# Interface replacements in a minibinder against a Polyangiaceae YbjN domain-containing protein

Target, a YbjN domain-containing protein from Polyangiaceae: MARPRSVYERQQRGVTTLDPRCDAVPNPPPMDLATLKSWIDGLGYRADIENASTLRVRPREEGVAAFPPFFIQHAEGWVVLSMLDVLGSDAKLVSELPVHLLEANRDMRLAKFAFDEHDQPLLCAELPTESLDQAELADAVERLIQYSATYRRIITGVIALPRPTSG

Starting minibinder: MTTKEQIDYLEEEKSKVTEILSDLWDAQLFYQDNFMGDERFKHLDPLYADINKEYDKYSDIQLEIMKKLHKLEEQYKKENQ

Predicted starting complex, target first:
Amino acid sequence: MARPRSVYERQQRGVTTLDPRCDAVPNPPPMDLATLKSWIDGLGYRADIENASTLRVRPREEGVAAFPPFFIQHAEGWVVLSMLDVLGSDAKLVSELPVHLLEANRDMRLAKFAFDEHDQPLLCAELPTESLDQAELADAVERLIQYSATYRRIITGVIALPRPTSG
Amino acid sequence: MTTKEQIDYLEEEKSKVTEILSDLWDAQLFYQDNFMGDERFKHLDPLYADINKEYDKYSDIQLEIMKKLHKLEEQYKKENQ
Repeated sequence: MARPRSVYERQQRGVTTLDPRCDAVPNPPPMDLATLKSWIDGLGYRADIENASTLRVRPREEGVAAFPPFFIQHAEGWVVLSMLDVLGSDAKLVSELPVHLLEANRDMRLAKFAFDEHDQPLLCAELPTESLDQAELADAVERLIQYSATYRRIITGVIALPRPTSG
Repeated sequence: MTTKEQIDYLEEEKSKVTEILSDLWDAQLFYQDNFMGDERFKHLDPLYADINKEYDKYSDIQLEIMKKLHKLEEQYKKENQ
């Protein structure tokens, strides 16, 4: 594969010693939404284009576990994965919800809870697009799906069991 | 109808659909925790399939509402410049 050295042409502005720098690889195309959709479809989910920068991700009926509304957005060098409605509407009734979310954030990797601009909780992860590959995206997707179910169960247990019998 | 009134209407409809999806997902999680993978409860697999089908139905409805809201919110921004 001999496409290599031209990538380094631009780096010679202050240096003439090339070269080892380059791999011979031409610049990959910029990440785009079609590539993300292709990767998500290949992982066994349904990816629908919602707008120019956003995919809605849904489970396939044939055995992919369900999860909350899940979006992947591409903008300005980032891929942002967001799940909405993870905690249910009753979570707002827990006065210490922000403390619980900060504790969850301490224990998660890559992912975090945040409040959106409407003060609604969301679960998200952010990946830089440079060198992003399908395996990294798959890892982030799986983390969000797993964490969403985990923390739904934890937070539901905090909220929904003022009932004495469900303990 | 004003743009704001249309937004408010669709936000209320979205809220109703969101609660339905939340309840369906709780049912899915309950099935996963108590029945999935257990041969004694395999006869419940059709119920799980029905829950998943309902989830997909309301997920589609939610997506359509969100698309409409996006357009209306952009229109509202233009009106308030």

Nothing was measured at the bench; all structures and effects on binding are computed predictions.

## Y55V/D56Q/L63Q

On the binder's second helix, Y55 hydrogen-bonded to the backbone of target F67, D56 formed a salt bridge with target R46, and L63 lay against target E50 and R56. Predicted binding was far weaker than for the starting design, and the mutant could not be placed reliably. Losing an aromatic ring, a charge and a hydrophobic side chain together may have removed too much support.

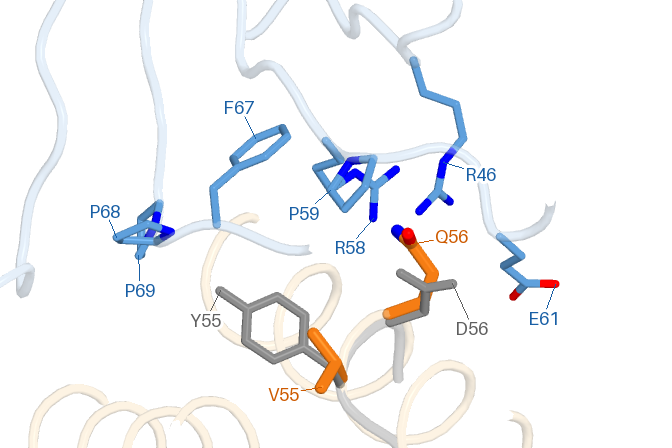
D56Q and Y55V overlaid on the earlier pose near target R46, R58 and F67, with old side chains gray, new ones orange and target residues blue. Each close-up shows one of several predicted models, with close polar atoms joined by dashes; the description keeps to bonds found in a majority of the models.

## D33K/Y55F/L63F

Y55 and L63 were replaced again, along with first-helix D33, which paired with target R153. This mutant greatly underperformed the starting design in silico and had no dependable bound structure. A lysine facing R153 would plausibly turn attraction into repulsion, although either phenylalanine could have contributed.

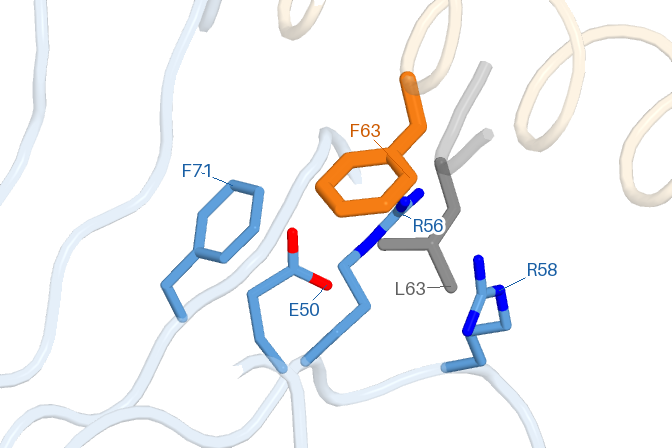
L63F beside target E50, R56, R58 and F71.

## Q28I/L29Y

These first-helix neighbors rested on the target, Q28 on A66 and L29 on R152. Computed binding fell sharply, leaving the binder's placement uncertain. A branched isoleucine or a bulky tyrosine may have fitted poorly here, but their effects were not separated.

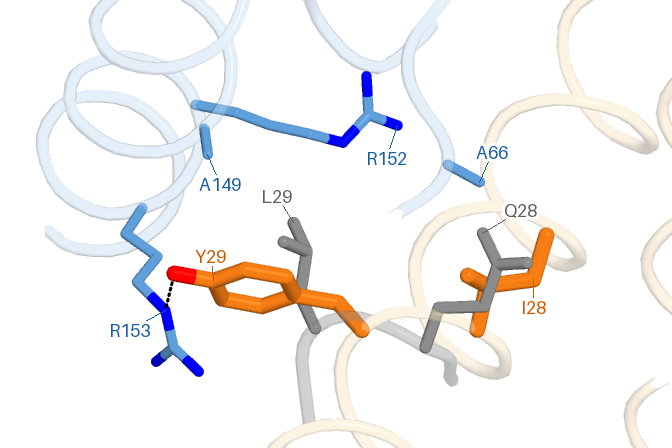
L29Y and Q28I near target A66, A149 and R152.

## D60W/L63R/K67V

Along the second helix, D60 formed a salt bridge with target R58, L63 met target E50 and R56, and K67 leaned on target E50. The mutant was predicted to bind much more weakly, and no credible complex emerged. Removing an acid and adding an arginine beside two target arginines probably spoiled the charge match.

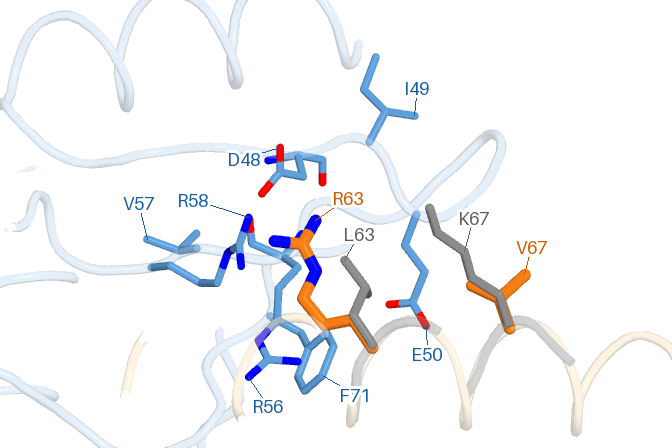
L63R and K67V overlaid on the earlier pose near target E50, R56 and R58.

## E19I/D26N

Both acids sat on the first helix, E19 hydrogen-bonded to target S89 and D26 paired with target R152. The replacements were expected to reduce affinity. I19 made no lasting contact, and N26 only grazed target R152 and T156. Isoleucine has no side-chain hydrogen-bonding group and asparagine no charge, so either lost interaction could explain the decline.

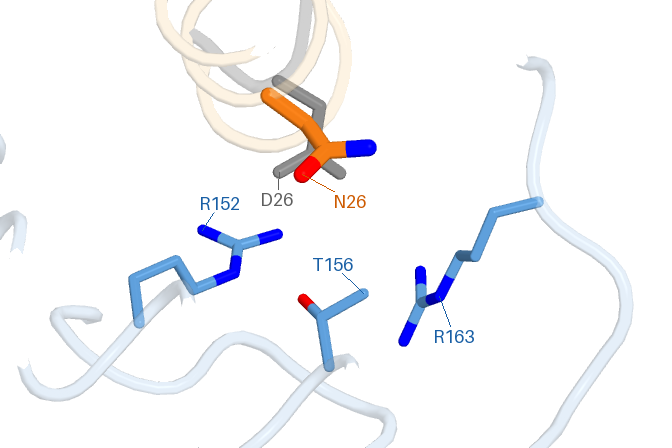
D26N near target R152, T156 and R163.

## E19H/Q28W

This mutant altered the residues touching target S89 (E19) and A66 (Q28). It underperformed the starting design in silico. H19 scarcely reached S89, while W28 settled against target A65. Gains elsewhere, including a hydrogen bond from binder Q62 to target D85, apparently did not offset the loss of the original contacts.

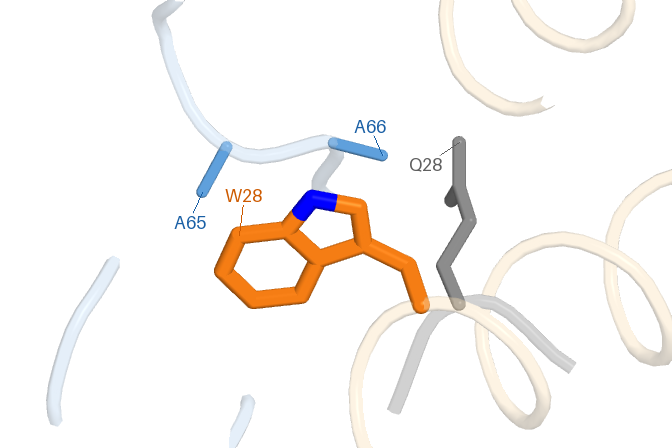
Q28W beside target A65 and A66.

## W25Q/Q32Y/D56Q

W25, on the first helix, lay among target A66, F67, P68, V86, S148, A149 and R152. Q32 brushed target A65, A66 and R153, and D56 paired with target R46. Computed binding dropped steeply, with no trustworthy pose. Glutamine may have been too small to cover the tryptophan's site, though the other replacements confounded that reading.

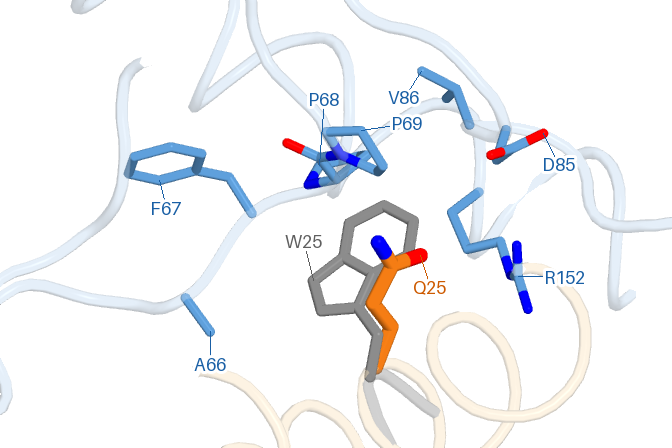
W25Q overlaid on the earlier pose among target F67, P68, V86 and R152.

## S22N/W25I/D60N

Besides the broadly engaged W25, this mutant replaced S22, which hydrogen-bonded to target R152, and D60, the partner of target R58. A large reduction in affinity was expected, and the complex could not be modelled with confidence. Isoleucine's short reach, crowding at position 22 and the lost charge were all plausible causes.

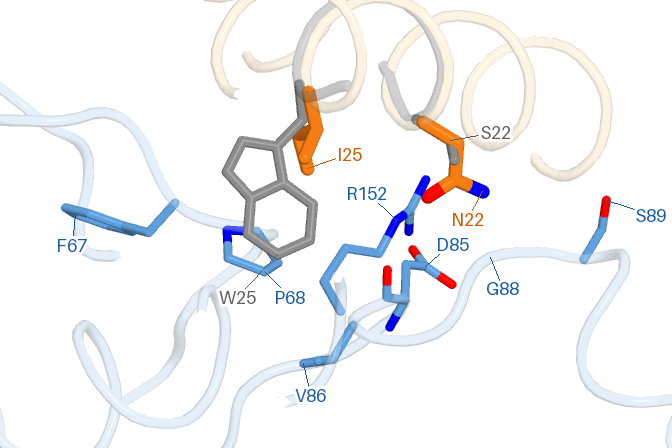
W25I and S22N overlaid on the earlier pose near target P68, S89 and R152.

## W25R/F30L/A49K

W25 spanned the target's A66–P68 loop and the helix carrying R152, whereas first-helix F30 and second-helix A49 had no persistent target contacts. The mutant outperformed the starting design in silico and became the best design so far.

R25 hydrogen-bonded to the backbone of target A66 and lay against P68 and R152. K49 formed a salt bridge with target E62, while L30 stayed out of contact. Binder K67 gained a salt bridge to target E50, but the bonds from binder Y55 to target F67 and from binder D56 to target R46 disappeared. Arginine's long stem and polar tip may have suited the site, although K49 could equally have driven the gain.

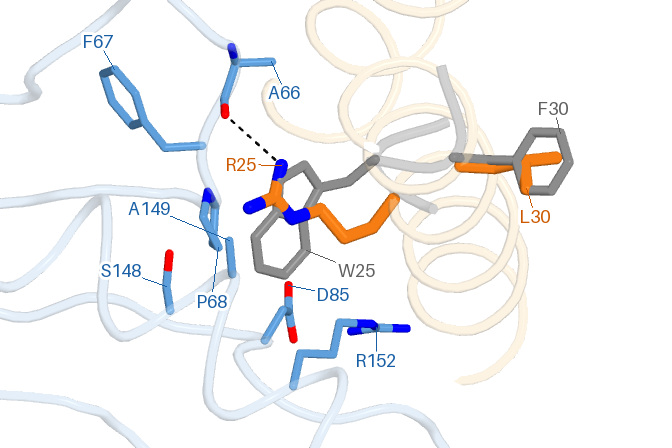
W25R and F30L, shown with target A66, F67, P68 and R152.

## L21Y/D50E

In the W25R/F30L/A49K background, first-helix L21 only skimmed target D85, and second-helix D50 had no regular partner on the target. Predicted binding was stronger, so both replacements were carried forward. Y21 stacked against target P69 and D85 and hydrogen-bonded to D85, while E50 of the binder remained unengaged. Binder Q62 lost its own bond to D85. The tyrosine's reach offered one explanation, but it was not tested alone.

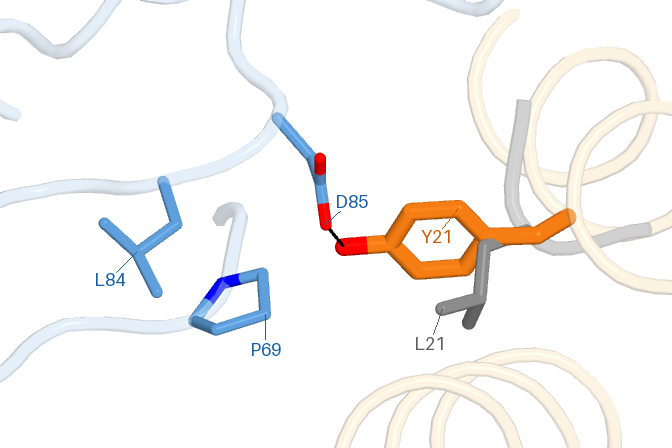
L21Y beside target P69, L84 and D85.

## E19K/K49S/L63Q

In the best design so far, E19 lightly touched target S89, K49 lay along target E62 and G63, and L63 rested on target F71. Computed binding went down. K19 made only glancing contacts, S49 lost the loop, and Q63 hardly met target F71 and L84. Serine was probably too short, and glutamine may have been too polar for an aromatic neighbor.

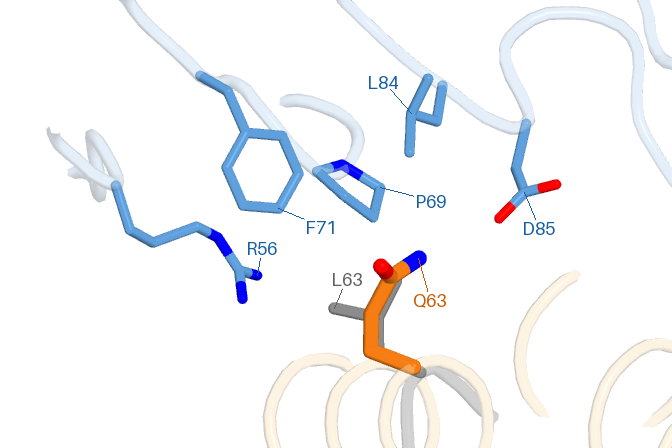
L63Q near target F71 and L84.

## E11K/Y21L/F41Y

This mutant restored leucine at position 21, where tyrosine had engaged target P69 and D85. Neither first-helix E11 nor loop residue F41 contacted the target consistently. It was predicted to bind more tightly and became the best design so far.

L21 again just grazed D85, and K11 and Y41 stayed off the interface. Elsewhere, binder R25, Y48 and Y55 gained packing against target F67, V64 and P69, respectively. The replaced residues' own contacts did not explain the improvement, and Y21 was evidently dispensable in this background.

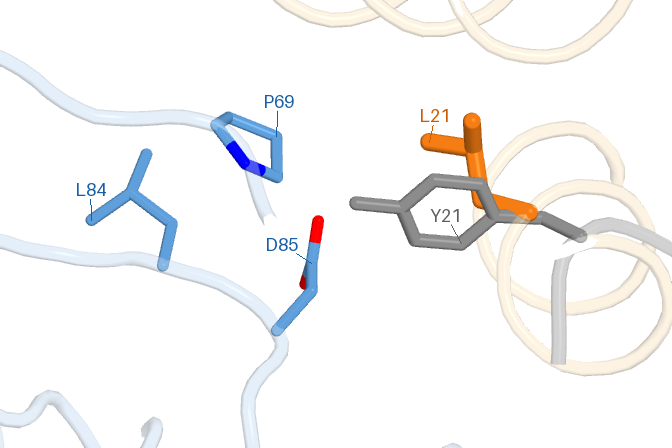
Y21L beside target P69, L84 and D85.

## K14S/Y55M

First-helix K14 had no stable target contact, while Y55 now lay on target P68 and P69. The mutant fell far short of the best design so far in silico and lacked a reliable pose. Aromatic rings pack well against proline, making Y55M the likelier cause. The earlier Y55F mutant had kept a ring and also fared badly, though with other replacements present.

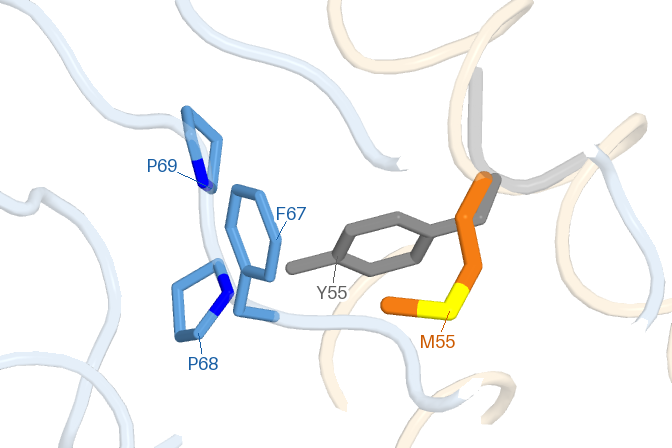
Y55M overlaid on the earlier pose beside target F67, P68 and P69.

## L21V/Q32N/Y48R

L21 brushed target D85, and Q32 touched target A65 and hydrogen-bonded to the A66 backbone. Second-helix Y48 covered target G63 and V64, bonding to the backbones of V64 and A66. Predicted binding was weaker. V21 changed little, but N32 and R48 merely skimmed target A65 and E62, respectively, and binder N52 lost its hold on E62. The shorter amide and missing phenol probably loosened the grip on this loop.

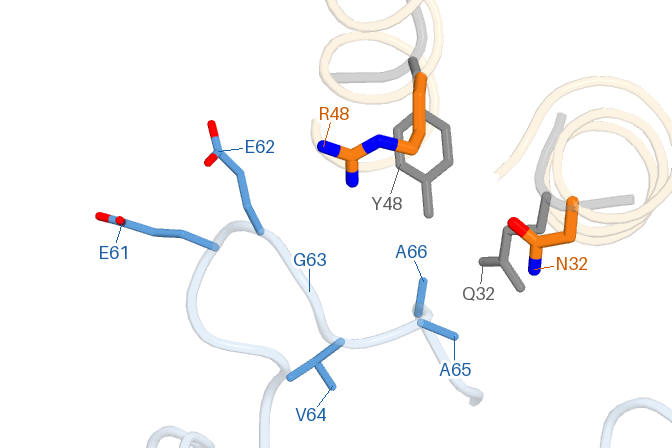
Y48R and Q32N along the target loop from E61 to A66.

## L29W/Q32W/E73H

L29 sat against target A149 and R152, Q32 held target A65 and A66, and second-helix E73 made slight contact with target H118. The mutant was predicted to bind far more weakly, with no convincing placement. Two tryptophans may have overcrowded the site, consistent with the earlier mutants carrying tyrosine at 29 or 32.

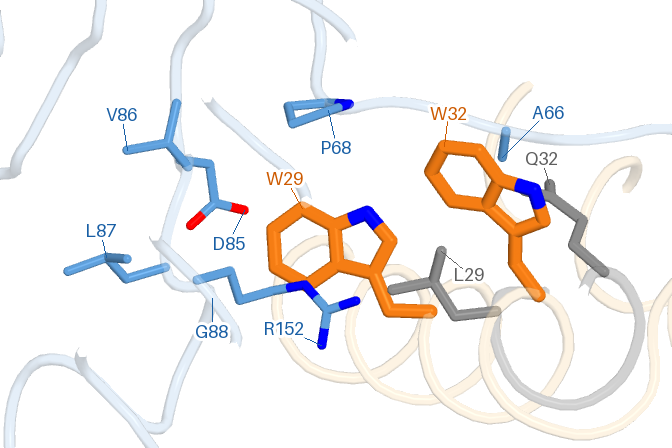
L29W and Q32W near target A66, P68 and R152.

## The resulting design and the target's preferences

The best design overall carried E11K/W25R/F30L/F41Y/A49K/D50E. Its predicted binding was far stronger than that of the starting design, and its interface was modelled with confidence.

Final sequence: MTTKEQIDYLKEEKSKVTEILSDLRDAQLLYQDNFMGDERYKHLDPLYKEINKEYDKYSDIQLEIMKKLHKLEEQYKKENQ

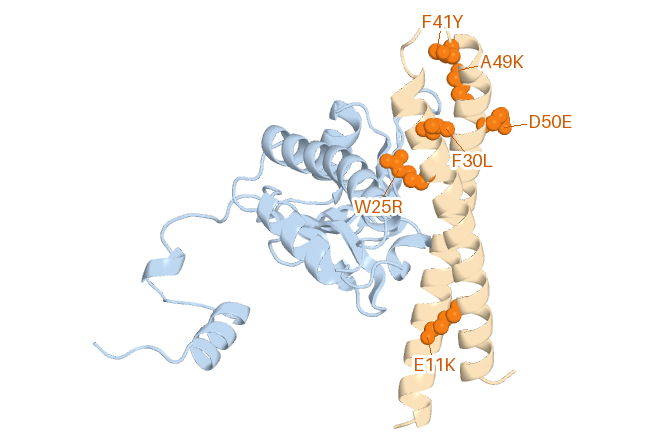
The final complex, with the target pale blue, the binder pale orange and side chains differing from the start as orange spheres.

Every mutant combined replacements, so preferences at single positions remained inferences. The predictions favored acids facing the target's arginines: binder D26 at R152, D33 at R153, D56 at R58, and D60 at R56 and R58. Binder K67 supplied the complementary charge for target E50, and a small polar S22 bonded to target S89 and R152.

Along the target's E62–P69 loop, the predictions favored side chains able to reach backbone groups, namely binder R25, Q32, Y48 and N52. A long lysine at binder position 49 lay along E62 and G63, and binder Y55 covered the two prolines. Leucines suited binder positions 29 and 63, against target A149 and F71.

The computed results argued against neutralizing or reversing the arginine-facing acids, placing bulky aromatics at binder positions 28, 29 or 32, shortening residues 25, 32 or 49, and replacing Y48, Y55 or L63.